The starting design is a nanobody against a carrier domain-containing protein from Yersiniaceae. It sits on a largely helical face of the target, using all three CDRs and a little of its framework.

Target sequence: MALLSLDALTEIIRHYFISSDKSLPEAFNVDTDLFSSGLLDSLNTVEFVIYLEETLNKEIHIGDFSISAIKNINSVYDSYILEQAEG

Starting nanobody: QVQLVESGGGLVQPRGSLRLSCAASGFTSDIIITSWYRQAPGKEREMVSTIYSRGGKTNYSDSVKGRFTISRDNAKNTVYLHMNSLKPEDTAVYYCNAVTVTGFPWGQGTQVTVSS

Computed backbone of the complex, before any changes:
């Protein structure tokens, strides 16, 4: 079973924001701060986590995640793709 | 390792209908998202519709809502775009795209022309 790539995760997250009528910053990349850029806020953070769980077929349990883990795409990847794949 | 081949494009009159097909081959179980994009002459490529492999959730751009329907036939590994009430503004090359576990392949495109 192949591990989800960072590029694939990036596109999955891009699809979320585009479908939510958000304008992506010109330099949108894996280090873009999802909160300070205005893409995530307190209202849509839970929806975003649910979207990732459903799309990736993974349980991320809202009580188990932290804001630092979803700060940017790299943090999502490290926290929920790499860490959970090992164990 | 996933290949996509579009078909079904052609010339159609306004208010007509057309069905596009996106046939997937290779490691099709790795497909997470399948989307249709289009590019009209002189314009940037734009998303038209998306279908998710898990759960079958769909999304549509505002310009096609209510006129286009995306669907999937899992037995044939094929995603369809059913286009109704076609307008000259829908004239474009339509591309199929997938987000897979390891990449995001594109199809070759199929031309849709809506005559005025």
């Amino acid at each position: 079973m192949a591990l989800l790539s960072l590029d694939a995760l990036t596109e999955i997250i891009r699809h979320y924001f585009i479908s939510s009528d958000k304008s992506l910053p010109e330099a949108f990349n894996v280090d873009t701060d999802l909160f300070s850029s205005g893409l995530l806020d307190s209202l849509n953070t839970v929806e975003f986590v649910i979207y990732l769980e459903e799309t990736l077929n993974k349980e991320i349990h809202i009580g188990d995640f932290s804001i630092s883990a979803i700060k940017n795409i790299n943090s999502v990847y490290d926290s929920y793709i790499l860490e959970q794949a090992e164990g | 390792q996933v290949q996509l081949v579009e078909s079904g494009g052609g010339l159609v009159q306004p208010r007509g209908s057309l069905r596009l097909s996106c046939a997937a081959s290779g490691f099709t179980s790795d497909i997470i998202i399948t989307s249709w994009y289009r590019q009209a002459p002189g314009k940037e490529r734009e998303m038209v519709s998306t279908i998710y492999s898990r759960g079958g959730k769909t999304n549509y751009s505002d310009s096609v809502k209510g006129r286009f329907t995306i669907s999937r036939d899992n037995a044939k590994n094929t995603v369809y775009l059913h286009m109704n009430s076609l307008k000259p503004e829908d004239t474009a090359v339509y591309y199929c795209n997938a987000v897979t576990v390891t990449g995001f392949p594109w199809g070759q495109g199929t031309q849709v022309t809506v005559s005025s």

Residues are numbered sequentially along each chain, not by an antibody scheme. All structures and outcomes here are computed, and none has been checked by experiment.

From CDR1, Ile32 and Ile33 rest against the target's Ile12, with Ile33 also reaching target His15. Framework Met47 lies against target His15 and Ile18. In CDR2, Tyr52 hydrogen-bonds to target Tyr51 and nestles against it and Thr55, Arg54 engages target Asn57 and the backbone of Glu54, and Asn59 meets target Ser19. In CDR3, Val99 covers target Ala8 and Glu11, and Phe104 leans on that same glutamate. Val101 touches target Ala2 and hydrogen-bonds through its backbone to target Ser5.

Each trial mutates the best design so far, called the incumbent, and is compared with it.

## Trial 1: position 100

What comes of changing threonine 100 to alanine in CDR3? Predicted binding is essentially unchanged. Both residues only graze target Ala8, so the threonine's hydroxyl and methyl groups seem to offer the interface little. Elsewhere, the nanobody's Met47 loses contact with target His15 at no evident cost. The starting design remains the incumbent.

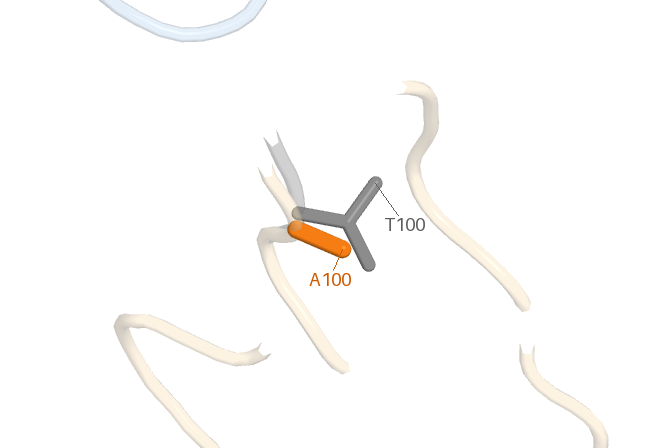
Threonine 100 to alanine, with no target residue near enough to draw; close-ups show the old side chain in gray, the new in orange and target residues in blue. These views use one predicted model apiece and draw its polar contacts as dashes; the text follows the consensus of the predictions, so the two can differ.

## Trial 2: position 52

How does tyrosine 52 to lysine fare in CDR2? Predicted affinity falls sharply. The tyrosine hydrogen-bonds to target Tyr51 and lays its ring against Tyr51 and Thr55, whereas the lysine variant cannot be placed reliably on the target. A flexible, charged chain is probably a poor substitute for a flat ring on this uncharged patch. Tyr52 stays.

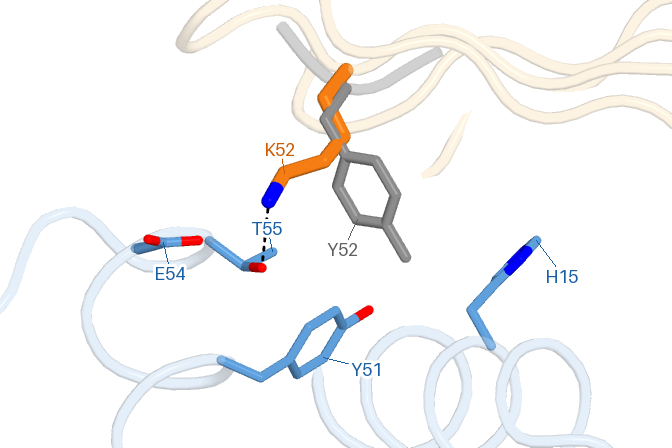
Tyrosine 52 to lysine, shown with target His15, Tyr51, Glu54 and Thr55.

## Trial 3: position 103

What does glycine 103 to aspartate do in CDR3? It is predicted to improve binding. The glycine brushes target Ser5, and the aspartate makes no lasting contact with the target, so direct interactions do not explain the gain.

Its neighbors shift, however. Val101 trades target Ala2 for Leu4, and Phe104 gains contact with target Ala8. Glycine allows unusual backbone freedom, and replacing it may settle the loop into a more useful shape. The Asp103 design becomes the incumbent.

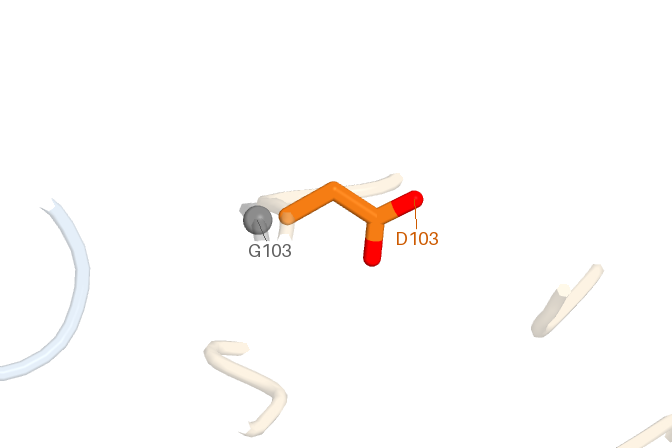
Glycine 103 to aspartate, with no target residue close enough to appear.

## Trial 4: position 104

What follows from phenylalanine 104 to lysine, also in CDR3? Computed binding goes down. The phenylalanine lies across target Asp7, Ala8 and Glu11, while the lysine keeps only Glu11 and forms a salt bridge with it.

Pairing opposite charges looks attractive, but an exposed salt bridge often gains little once the cost of shedding water and ordering a long side chain is paid. A nonpolar residue may simply suit this spot better. The mutation is dropped.

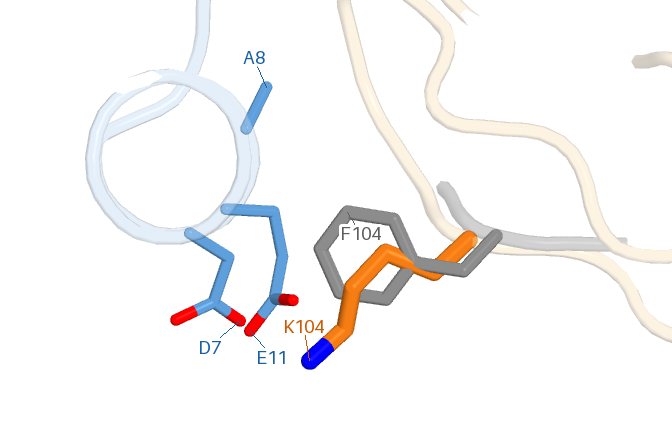
Phenylalanine 104 to lysine, beside target Asp7, Ala8 and Glu11.

## Trial 5: position 50

What happens with threonine 50 to glycine in CDR2? The variant scores far below the incumbent. The threonine has only a glancing contact with target His15, yet with glycine no dependable binding arrangement emerges. So faint a contact hardly accounts for that. Threonine is branched next to the backbone and favors β-strands, so it may support the part of the nanobody that presents Tyr52. Thr50 is retained.

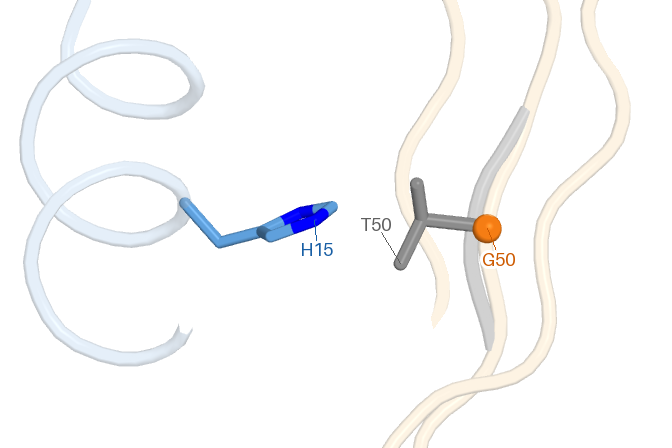
Threonine 50 to glycine, with the variant overlaid on the earlier design's pose and target His15 drawn.

## Trial 6: position 102

How is binding affected by threonine 102 to phenylalanine in CDR3? The mutation is computed to be unfavorable. The threonine skims target Ala2, Leu3 and Ser5, and the much larger phenylalanine merely skims Leu3 and Ser5. The ring apparently finds no pocket, and may leave a greasy surface exposed where a small polar residue was comfortable. The incumbent stands.

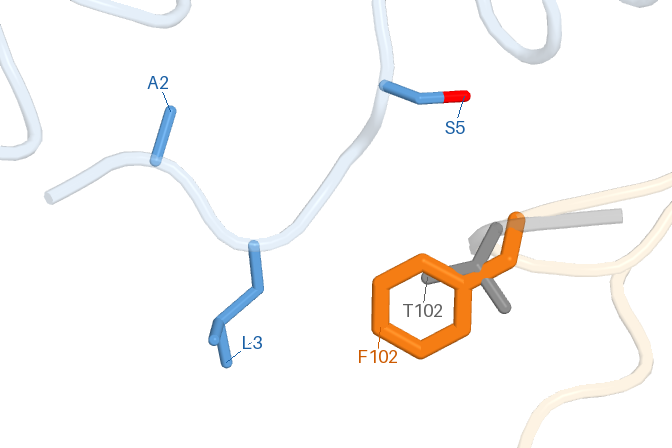
Threonine 102 to phenylalanine, near target Ala2, Leu3 and Ser5.

## Trial 7: position 30

Over in CDR1, what is the effect of aspartate 30 to phenylalanine? It is predicted to impair binding. The aspartate lies just within reach of target Met1. The phenylalanine settles against target Ala2, and the nanobody's Val101 regains that residue too.

These added contacts do not explain the decline. Possibly the tip of the target's chain is too mobile to reward them, or the aspartate helps shape CDR1. Asp30 is kept.

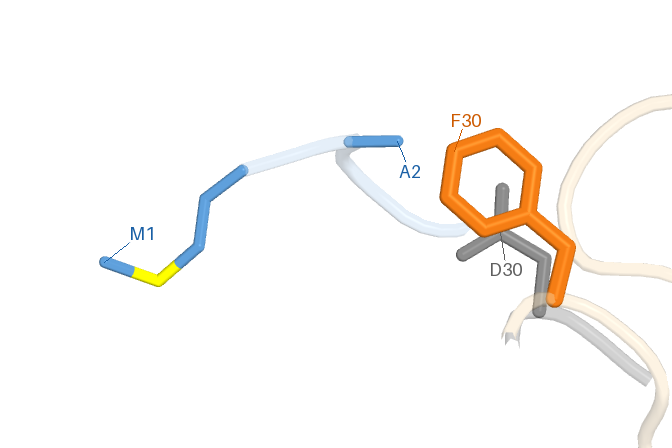
Aspartate 30 to phenylalanine, with target Met1 and Ala2.

## Trial 8: position 50

Where does threonine 50 to glutamine leave the design? Predicted affinity falls. The threonine scarcely meets target His15, whereas the glutamine presses against it and forms a hydrogen bond. The new bond evidently does not pay for the exchange. Glutamine, like glycine, lacks threonine's branching near the backbone, so both results fit a structural role for Thr50, which stays in place.

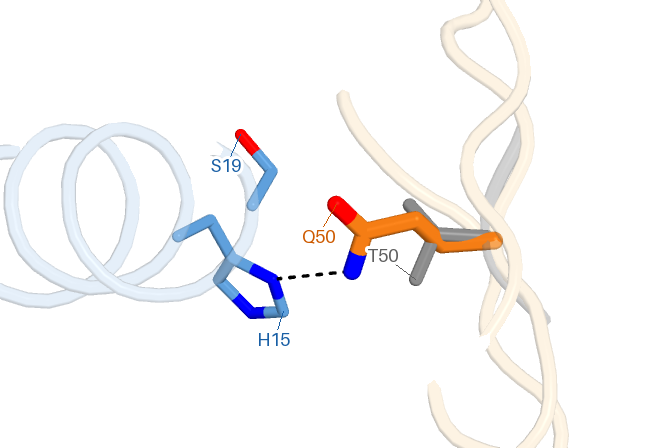
Threonine 50 to glutamine, alongside target His15 and Ser19.

## Trial 9: position 99

What results from valine 99 to lysine in CDR3? Computed binding drops steeply. The valine fits against target Ala8 and Glu11, and with lysine the model finds no convincing way to dock the nanobody. Although the glutamate offers an opposite charge, the site probably calls for a compact nonpolar group and cannot accommodate a long, charged one. The incumbent keeps Val99.

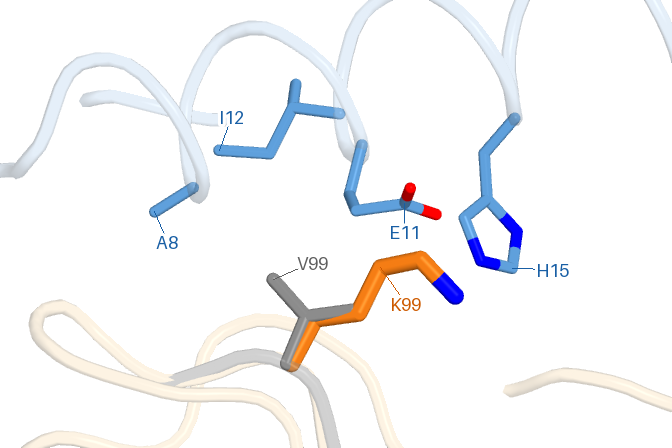
Valine 99 to lysine, superimposed on the earlier design's pose, with target Ala8, Glu11, Ile12 and His15.

## Trial 10: position 102

How does the design respond to threonine 102 to proline? It scores well below the incumbent, a large setback. The threonine's light touches on target Ala2, Leu3 and Ser5 give way to a complex whose arrangement is uncertain. Proline restricts the backbone and has no amide hydrogen. It may therefore distort the stretch where neighboring Val101 hydrogen-bonds to target Ser5. The mutation is set aside.

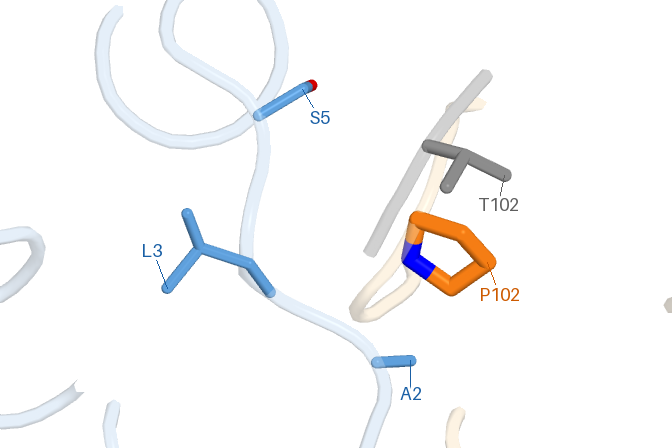
Threonine 102 to proline, shown with target Ala2, Leu3 and Ser5.

## Trial 11: position 104

What comes of phenylalanine 104 to valine? Predicted affinity rises. The valine gives up the ring's contacts with target Asp7 and Ala8 and keeps Glu11. Meanwhile, Val101 recovers target Ala2, and the backbone of Thr102 gains a hydrogen bond to target Ser5.

A smaller side chain may let CDR3 sit more snugly against the start of the target's chain. Lysine also kept only Glu11 and scored below phenylalanine, which suggests that being both compact and nonpolar matters here. The new incumbent carries Asp103 and Val104.

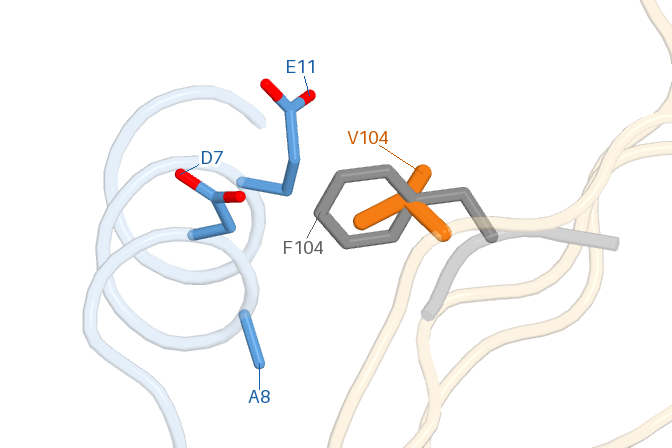
Phenylalanine 104 to valine, beside target Asp7, Ala8 and Glu11.

## Trial 12: position 101

What does valine 101 to tyrosine do in CDR3? Computed binding holds about level. The valine touches target Ala2, while the tyrosine lies against Met1 and Leu4 instead, and the nanobody's Thr50 gains contact with target His15. Both residues hydrogen-bond to target Ser5 through their backbone. That shared feature may be why such different side chains perform alike. Val101 remains.

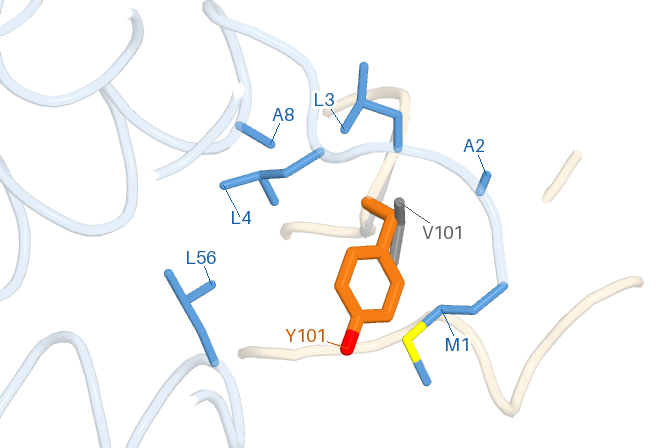
Valine 101 to tyrosine, among target Met1, Ala2, Leu3, Leu4, Ala8 and Leu56.

## Trial 13: position 35

How does serine 35 to leucine fare at the end of CDR1? The change is computed to be unfavorable. The serine only brushes target His15, and the leucine makes fuller contact with it. As with glutamine at position 50, putting more side chain against this histidine brings no benefit. The space may be tight, although the contacts alone do not show a cause. Ser35 is retained.

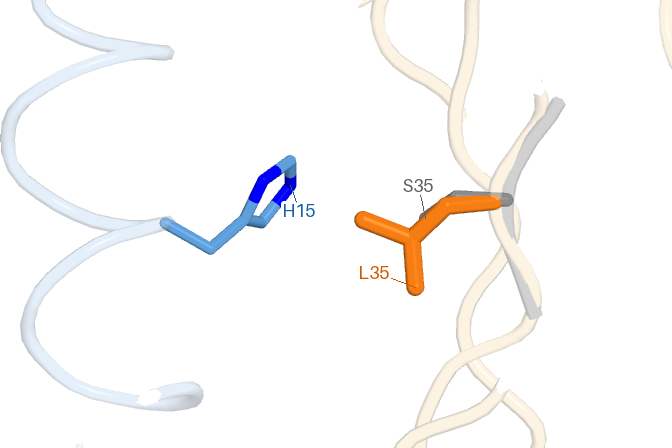
Serine 35 to leucine, next to target His15.

## Trial 14: position 103

What follows from aspartate 103 to valine? Predicted affinity hardly moves. In the current complex the aspartate grazes target Ser5, and the valine does the same. The nanobody's Thr50 gains contact with target His15, while Val101 loses part of its hydrogen bonding to target Ser5.

Since a nonpolar residue does about as well as an acidic one, the earlier gain here probably owes more to replacing glycine than to adding charge. Asp103 stays.

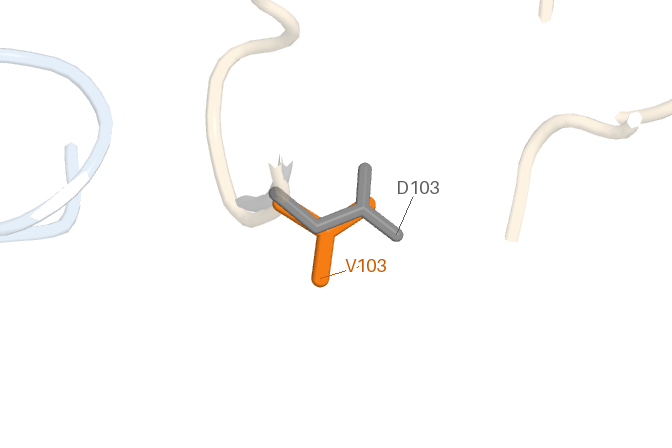
Aspartate 103 to valine, with no target residue near enough to be shown.

## Trial 15: position 52

What is the effect of tyrosine 52 to phenylalanine? It is predicted to impair binding. The ring still rests against target Tyr51 and Thr55, but without the hydroxyl the hydrogen bond to Tyr51 disappears.

Val101 also loses part of its bonding to target Ser5, but that happened without penalty in the previous trial, so the hydroxyl is the likelier cause. Lysine's much larger predicted loss suggests that the ring matters too. The incumbent is unchanged.

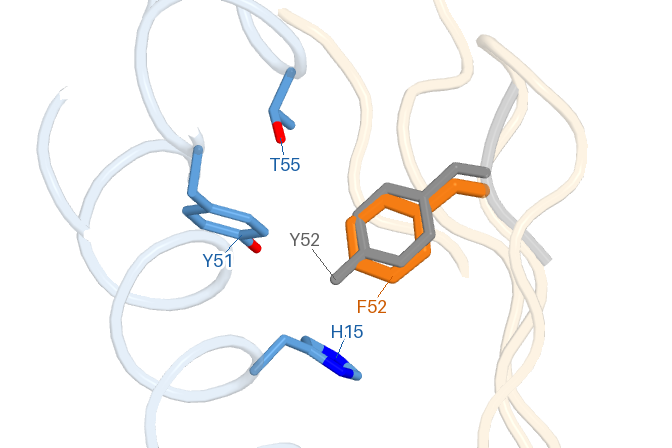
Tyrosine 52 to phenylalanine, with target His15, Tyr51 and Thr55.

## Trial 16: position 99

What happens with valine 99 to glycine? Computed binding goes down drastically. Glycine has no side chain to fill the valine's place against target Ala8 and Glu11, and the variant has no trustworthy placement on the target. It may both leave a gap and loosen CDR3. Together with the lysine result, this points to a need for a modestly sized nonpolar residue. Val99 is kept.

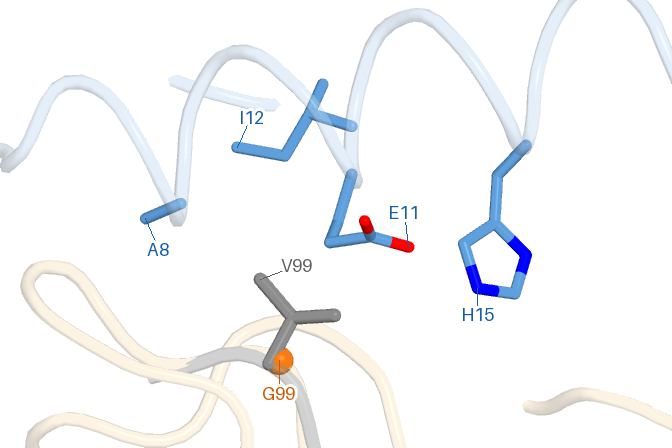
Valine 99 to glycine, laid over the earlier design's pose, with target Ala8, Glu11, Ile12 and His15.

## The resulting design

The best design overall comes from trial 11 and combines glycine 103 to aspartate with phenylalanine 104 to valine. It scores far above the starting design, though confidence in its predicted interface is only moderate.

Final nanobody: QVQLVESGGGLVQPRGSLRLSCAASGFTSDIIITSWYRQAPGKEREMVSTIYSRGGKTNYSDSVKGRFTISRDNAKNTVYLHMNSLKPEDTAVYYCNAVTVTDVPWGQGTQVTVSS

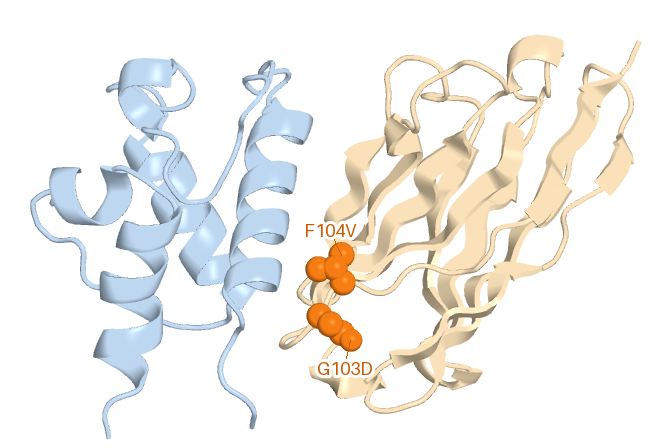
The whole final complex, with the target in pale blue, the nanobody in pale orange and the side chains that differ from the start as orange spheres.

## What this target wants

The predictions favor a compact nonpolar residue at nanobody position 99, against target Ala8 and Glu11, and a tyrosine at 52, offering both ring and hydroxyl to target Tyr51. Ile32 and Ile33 cover target Ile12, and Arg54 engages target Glu54 and Asn57, but these nanobody positions were never varied, so their importance is inferred from contacts alone.

Along CDR3, the predictions favor a backbone able to hydrogen-bond to target Ser5 from positions 101 and 102. Valine or tyrosine serves at 101, and threonine is preferred at 102. Position 103 does better with aspartate than glycine, with valine about as good, and 104 does best with valine. Position 100 tolerates alanine.

They disfavor lysine at 52, 99 or 104, even beside a target glutamate, as well as glycine at 50 or 99 and proline at 102. They also argue against phenylalanine at 30 or 102, and against replacing Ser35 or Thr50 with longer side chains that reach target His15. On this surface, a well-seated loop seems to count for more than an extra contact.